Interviewer: The target is an RNA polymerase sigma-70 region 2 domain-containing protein from a Verrucomicrobiota bacterium: MDNHEQFTRRWTEAQPIVAGYINAVVADFQEAEDLLQNVAVILLRKFPEYDAQRPFVAWAIGIAKREVLMARRHHARNFLCYPTIAMDNKNVIDNRGHR

The starting binder is a nanobody: QVQLQESGGGLVQAGGSLRLSCTVSGRTSDVRTVGWFRQAAGKGREFVAAMSWVLDTTYHTDSVKGRFTISKDSAKNTMYLQMNSLKPEDTAVYYCAHRFYPRPSTNPERYSNWGQGTQVTVSS

In silico complex, binder last:
Amino acid sequence: MDNHEQFTRRWTEAQPIVAGYINAVVADFQEAEDLLQNVAVILLRKFPEYDAQRPFVAWAIGIAKREVLMARRHHARNFLCYPTIAMDNKNVIDNRGHR
Amino acid sequence: QVQLQESGGGLVQAGGSLRLSCTVSGRTSDVRTVGWFRQAAGKGREFVAAMSWVLDTTYHTDSVKGRFTISKDSAKNTMYLQMNSLKPEDTAVYYCAHRFYPRPSTNPERYSNWGQGTQVTVSS
């Protein structure tokens, strides 16, 4: 089995758990999809370095947590540089800080 | 934190070519996608093309497919837009921008930092 087939099997098992984590902490649907894709690509590129003694799901969740923290850090900076997209009081939906 | 600088704009005859550059500096490890937008006089910013720096994939708006090619020089943190077969309707200020996410967006509000723009003028 080549490296891509091994990765695909492990990612197929891990993806629902990673997606569940991301969806629980990221309200913006497009951002959650972006983060899930970013996690998958990072895992694929790092798969040759994967330590098989480490559970793959635990490794994947670790990467997802780091990507969520990075996304939140960048949102905080952008929030300071750009006004909130809070319209007047009728049009704002607060999805836990994501838009 | 992340700064972008465009260069390479100018005046060119219809049918001609230009190559735009976008140099990214600062916290470049945080950059996931770099894209090109353009703004013609009196119009909003329109998506042109983008490259995911994570996926190494490129995306183009329909009106530039086959004419514009996006590429990257990772050693220089520079993205290029090769514009061929230029038409007068390509006249605009061209901006580069980045996202902290691997998927490009056609919505300018999804981009975090922007360059100052470079003018491209295509004469008939």

Where do they meet?

Designer: On a mostly helical surface. In the binder's CDR3 loop, Y101 lies against target E31, D34, L35 and A71, while arginines pair with target D28 and D34. CDR1 faces target E67, M70, R73 and H74, and CDR2 meets target V41 and R45. Numbering is sequential along each chain, not by an antibody scheme. Every structure and effect here is predicted, and none is measured.

Interviewer: Each step changes the template, the best binder so far. How do D56G and Y101F affect affinity?

Designer: Predicted affinity decreases. Glycine cannot keep binder D56's salt bridge to target R45, and phenylalanine lacks tyrosine's hydroxyl for hydrogen bonding to target E31. No reliable pose emerges, so these explanations are inferences.

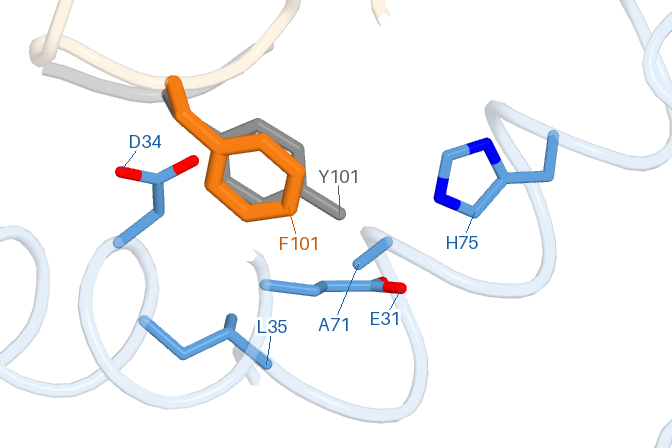
Y101F near target E31, D34 and L35, with the old side chain gray, the new one orange and target residues blue. The close-ups each come from a single predicted structure, whose polar contacts are dashed; only those that persist from model to model count as bonds in the text.

Interviewer: Do D56S and Y101R sacrifice binding strength?

Designer: Yes, predicted strength falls. Serine removes the charge that pairs with target R45, and arginine replaces a ring resting on target L35 and A71. Arginine might seem suited to the nearby acids, but the modelled complex is too uncertain to show any pairing.

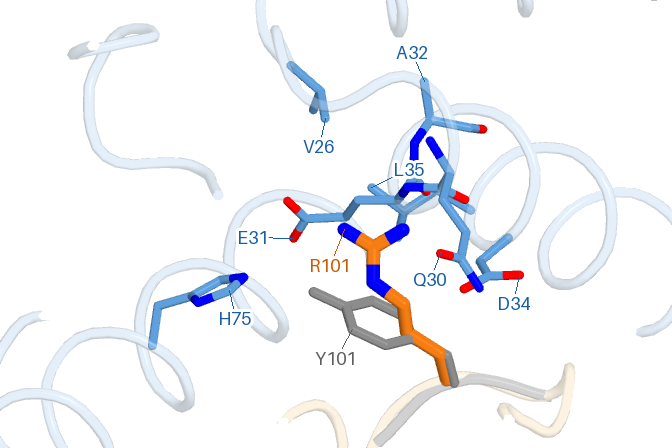
Y101R laid onto the earlier design's pose, near target E31, D34 and L35.

Interviewer: Would R32Y and R110Y leave binding unaffected?

Designer: No, binding is expected to drop. Binder R32 forms a salt bridge with target E67, and binder R110 with target D28. Neutral tyrosines can supply neither, a plausible cause, though their own placement is unresolved.

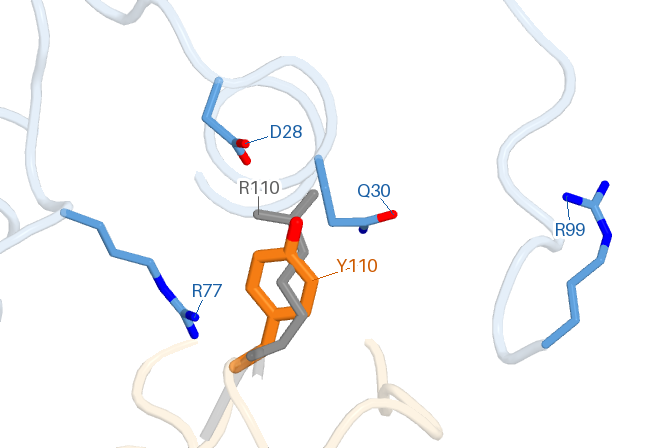
R110Y with target D28, Q30 and R77.

Interviewer: Do R32L and D56V strengthen the binder's hold?

Designer: No, the predicted hold weakens. Hydrocarbon side chains replace the charged partners of target E67 and R45. Leucine could in principle still lean on target M70, but there is no dependable pose to check.

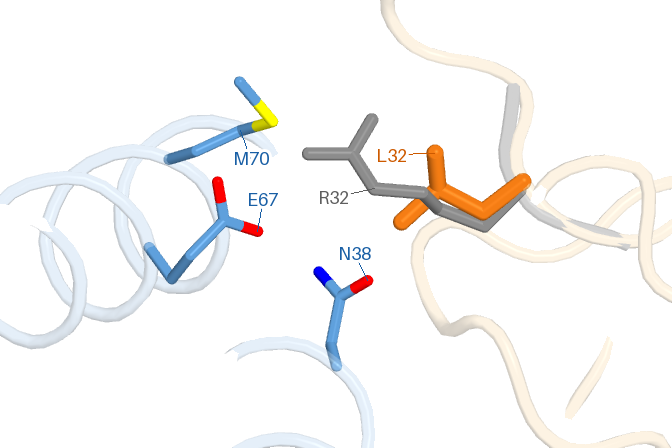
R32L laid onto the earlier design's pose, beside target N38, E67 and M70.

Interviewer: What do Y101R and R103G do to affinity?

Designer: Computed affinity goes down. The binder gives up its tyrosine ring, along with the arginine that pairs with target D34 and hydrogen bonds to target Q37. The new arginine apparently cannot compensate, and where it sits is uncertain.

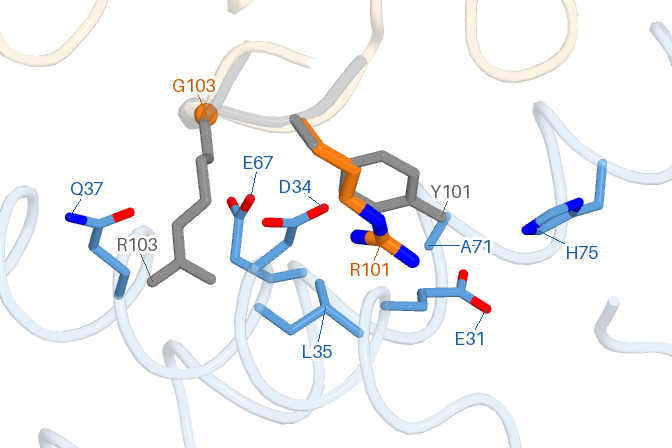
Y101R and R103G laid onto the earlier design's pose, near target E31, D34 and Q37.

Interviewer: Is any strength lost with F100Y and Y101W?

Designer: Yes, predicted binding is weaker. Binder F100 rests on target H74, and binder Y101 on the patch around target L35. Both replacements are aromatic but larger, so they may fit poorly, although no trustworthy pose confirms it. The starting design remains the template.

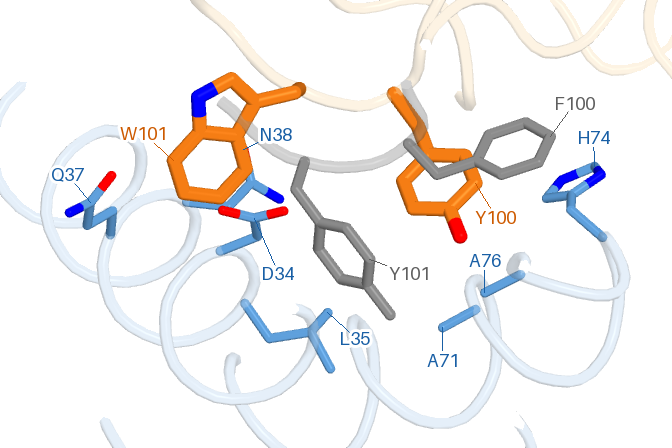
F100Y and Y101W among target D34, L35, A71 and H74.

Interviewer: Is it true that V54M and P102V make no difference?

Designer: No, predicted binding rises greatly. Binder M54 keeps valine's contact with target V41 and its backbone hydrogen bond to target R45. Where proline touches only target N38, binder V102 lies against target Q37, N38 and V41 and adds a backbone hydrogen bond to N38. Valine has the backbone NH that proline lacks, which may help, though neither change is tested alone.

The binder also shifts. Its F100 gains a backbone bond to target N38 and contact with target A71, and its N113 bonds to target N78, while its R103 loses the bond to target Q37. This becomes the template.

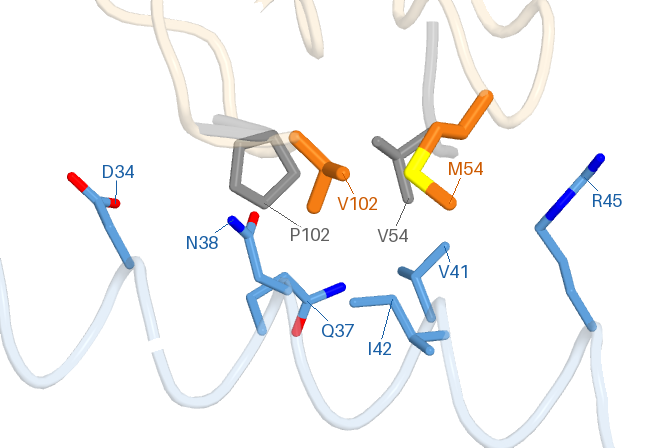
V54M and P102V with target Q37, N38, V41 and R45.

Interviewer: Do Y101R and S112K tighten the hold?

Designer: No, modelled binding gets much weaker. In a shifted pose, binder R101 makes a salt bridge with target E31 but lacks tyrosine's packing there and its hydrogen bond to target H75. Binder K112 touches target H74 without serine's hydrogen bond. Matching charge seems insufficient to offset these losses.

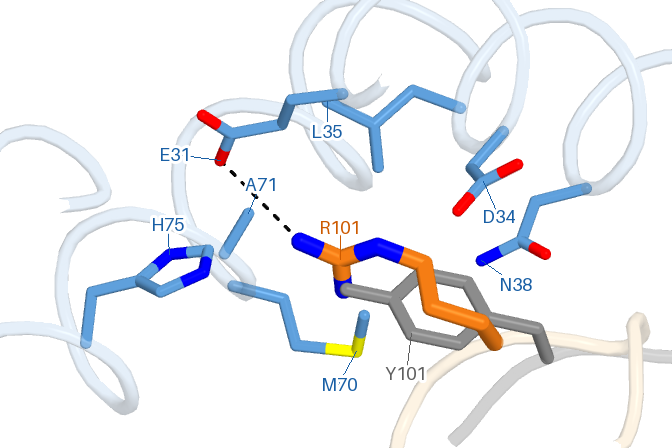
Y101R beside target E31, D34, L35 and H75.

Interviewer: How does affinity respond to F100W and S112R?

Designer: It is predicted to decrease. Binder W100 keeps phenylalanine's contacts and also reaches target E67. However, binder R112 trades a hydrogen bond to target H74 for a place near target R77, where like charges may repel. Hydrogen bonds to target H75 and N78 disappear too.

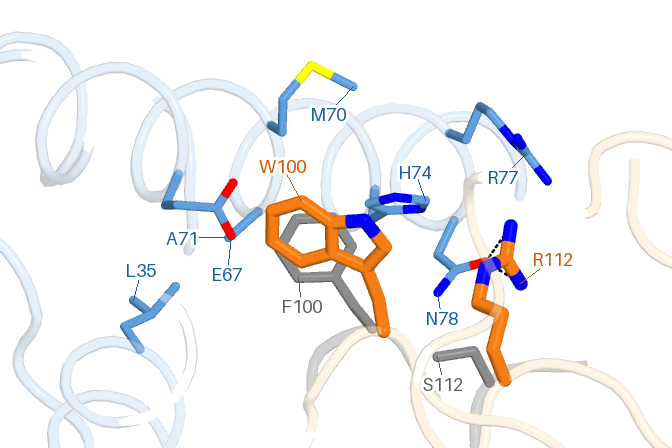
F100W and S112R with target E67, M70, H74 and R77.

Interviewer: Do Y101Q and R103S cost binding strength?

Designer: Yes, a great deal in the prediction. Binder Q101 touches only target D34, giving up E31, L35 and H75. Binder S103 loses the salt bridge to target D34 and merely grazes target Q37. The pose moves, and these smaller polar residues probably cover the helix too thinly.

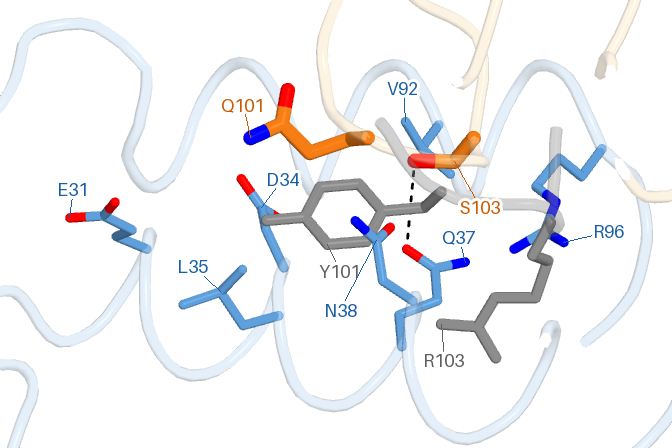
Y101Q and R103S near target E31, D34, L35 and Q37.

Interviewer: Would binding stay the same with R99S and F100I?

Designer: No, it is predicted to rise. Binder S99 gives up a salt bridge to target D34 and has no lasting contact. Binder I100 keeps phenylalanine's packing against target M70, A71 and H74, and the backbone bond to target N38. These local contacts do not explain the gain.

Elsewhere, binder R27 moves from target R77 to lie against target R73, and binder D30 switches its salt bridge the same way while gaining contact with target M70. That rearrangement may contribute. Both changes join the template.

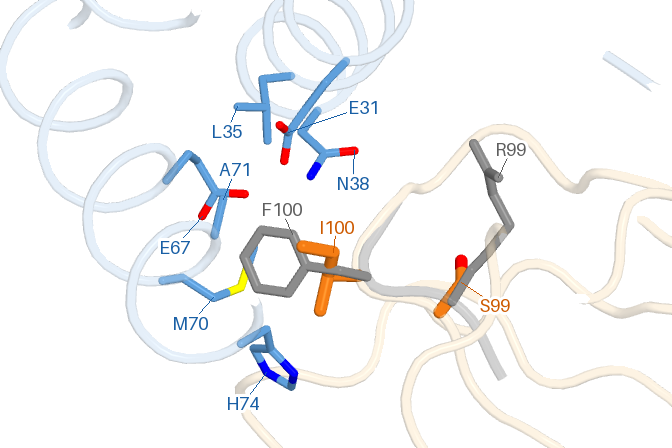
R99S and F100I with target N38, M70, A71 and H74.

Interviewer: Do R32I and I100S make binding stronger?

Designer: No, it is computed to be far weaker. Binder I32 loses the salt bridge to target E67 and the contact with target M70. Binder S100 retains the backbone bond to target N38 but seems too small and polar to cover target M70, A71 and H74. The binder shifts, and its D30 parts from target R73.

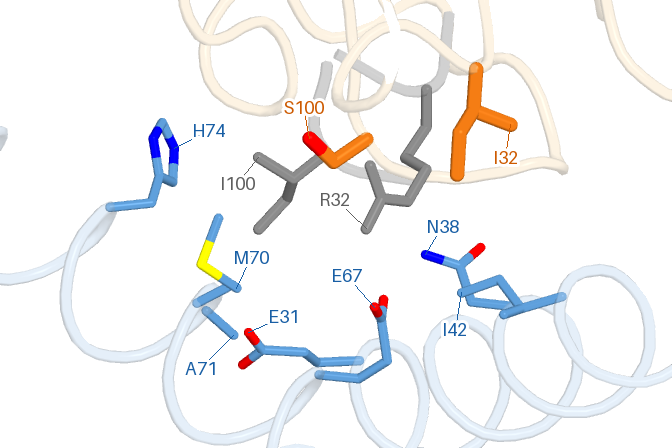
R32I and I100S near target N38, E67, M70 and A71.

Interviewer: Evaluate D30L and R103K for affinity.

Designer: Predicted affinity declines, and the pose moves. Binder L30 still touches target M70 but cannot reproduce aspartate's salt bridge to target R73 or hydrogen bond to target H74. Binder position 103 hardly reaches the target before or after, so the lost aspartate is the likelier cause.

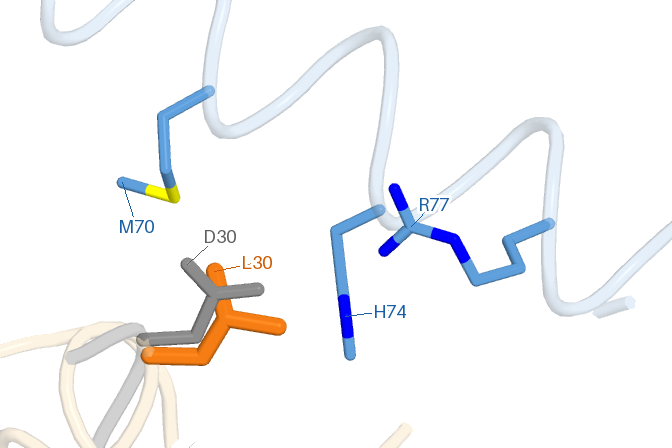
D30L with target M70, H74 and R77, the old binder laid onto the new pose.

Interviewer: Do I100F and R110T give up strength?

Designer: Yes, modelled strength drops. Phenylalanine contacts the same residues as isoleucine. Binder T110 touches target R96 but loses the salt bridge that arginine makes with target D34 in this template. The pose shifts, also separating binder D30 from target R73. Lost charge pairs could explain this, so it does not prove isoleucine superior.

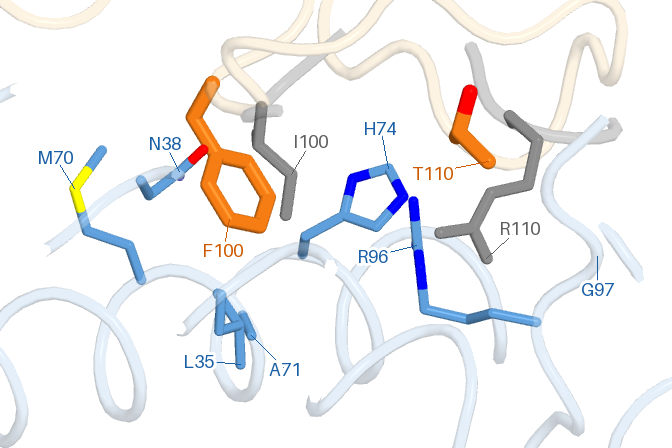
I100F and R110T with target M70, A71, H74 and R96.

Interviewer: Is binding indifferent to M54Q and Y101R?

Designer: No, it is expected to fall sharply. Binder M54 spreads across target V41, I42 and R45, whereas glutamine engages only R45. Binder R101 pairs with target D34 but leaves target E31 and L35. Both changes trade hydrophobic packing for polar contacts, apparently a poor exchange here.

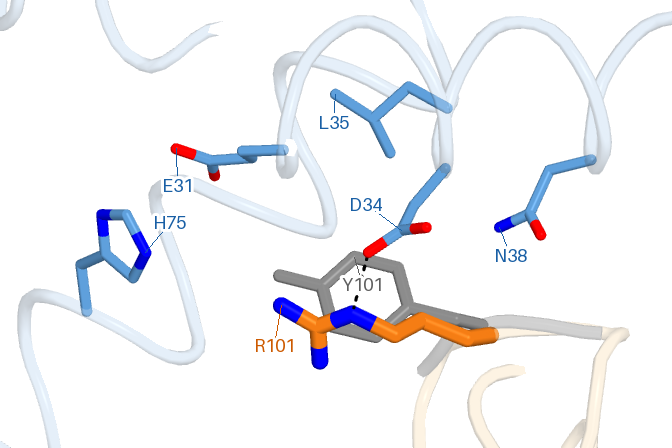
Y101R among target E31, D34, L35 and N38.

Interviewer: Do R32T and S112L improve the grip?

Designer: No, the predicted grip is much weaker. Binder R32 lies along target N38 and M70 and pairs with target E67, while the short threonine makes no stable contact. Binder L112 meets target H74 more fully than serine does, but that seems small compensation.

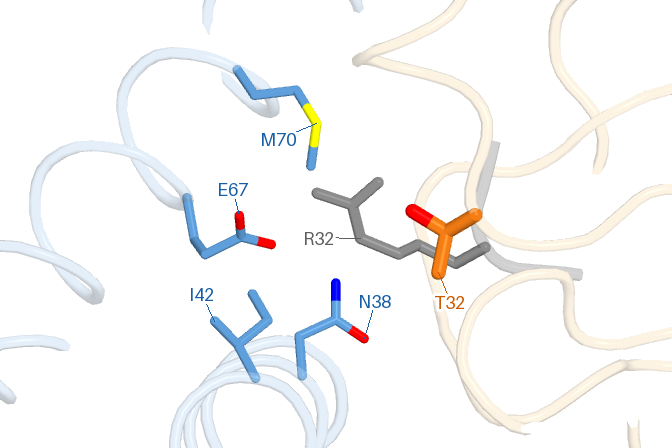
R32T beside target N38, E67 and M70.

Interviewer: What is the effect of D30F and Y101M?

Designer: Computed affinity decreases greatly. Binder F30 still touches target M70, and binder M101 touches target D34 and L35, but the polar bonds to target R73, H74 and E31 vanish. As the pose shifts, binder R110 also loses target D34. Hydrophobic contact alone appears inadequate.

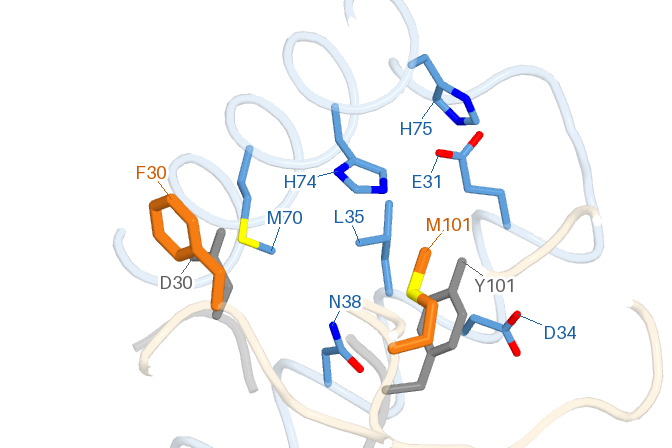
D30F and Y101M with target E31, L35, M70 and H74.

Interviewer: Do R27K and V102L sacrifice strength?

Designer: Yes, predicted binding weakens. Binder K27 stays near the like charge of target R73 but loses arginine's packing against it. Binder L102 keeps valine's contacts with target N38 and V41, yet binder M54 no longer touches that valine on the target. The longer leucine may crowd its neighbor.

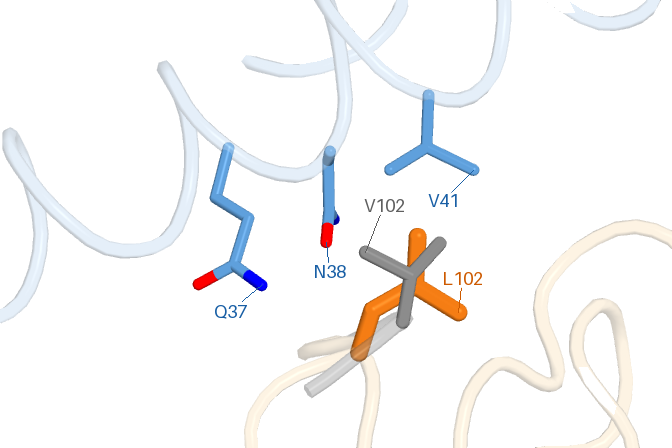
V102L beside target Q37, N38 and V41.

Interviewer: Would Y101F and V102P leave binding as it is?

Designer: No, modelled binding drops steeply. Binder F101 touches only target D34, losing the hydrogen bond to target E31 and the packing against E31 and L35. Binder P102 still meets target N38, but without the backbone bond or the contact with target V41. Two adjacent anchors seem to loosen together.

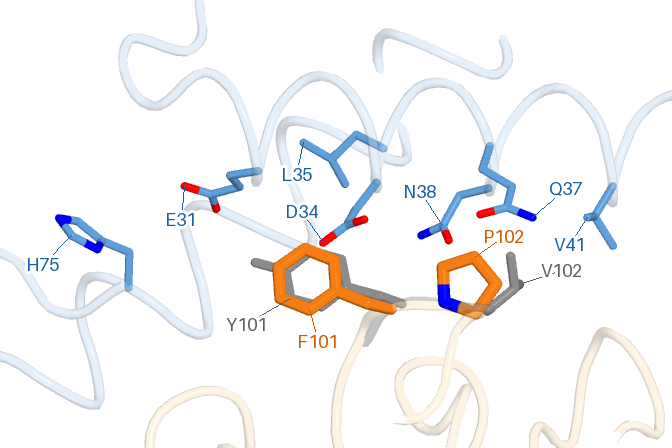
Y101F and V102P with target E31, D34, N38 and V41.

Interviewer: Which design is best overall?

Designer: The one carrying V54M, R99S, F100I and P102V, predicted to bind far better than the start and with a confidently modelled interface: QVQLQESGGGLVQAGGSLRLSCTVSGRTSDVRTVGWFRQAAGKGREFVAAMSWMLDTTYHTDSVKGRFTISKDSAKNTMYLQMNSLKPEDTAVYYCAHSIYVRPSTNPERYSNWGQGTQVTVSS

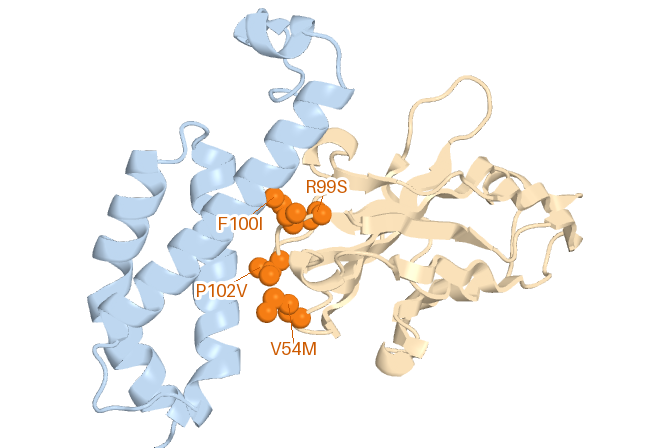
The whole final complex, with the target pale blue, the binder pale orange and side chains that differ from the start as orange spheres.

Interviewer: What does this target want from a binder?

Designer: The changes come in pairs, so individual preferences are inferred. The predictions favor a CDR3 core at binder positions 100 to 102. It has a hydrophobic residue such as isoleucine against target M70, A71 and H74, then a tyrosine that both covers target L35 and hydrogen bonds to target E31, then a compact valine against target V41. The backbone on either side of the tyrosine bonds to target N38.

Around that core, they favor binder M54 over target V41 and I42, and matched charges: binder D30 with target R73, binder R32 with target E67, and binder R110 with target D34. Not every salt bridge is needed, since binder R99 is lost in an improving step.

In the binder, the predictions argue against replacing Y101, even with another aromatic, and against removing those matched charges. They also disfavor proline or leucine at 102, serine at 100, and a positive charge at 112, close to target H74 and R77.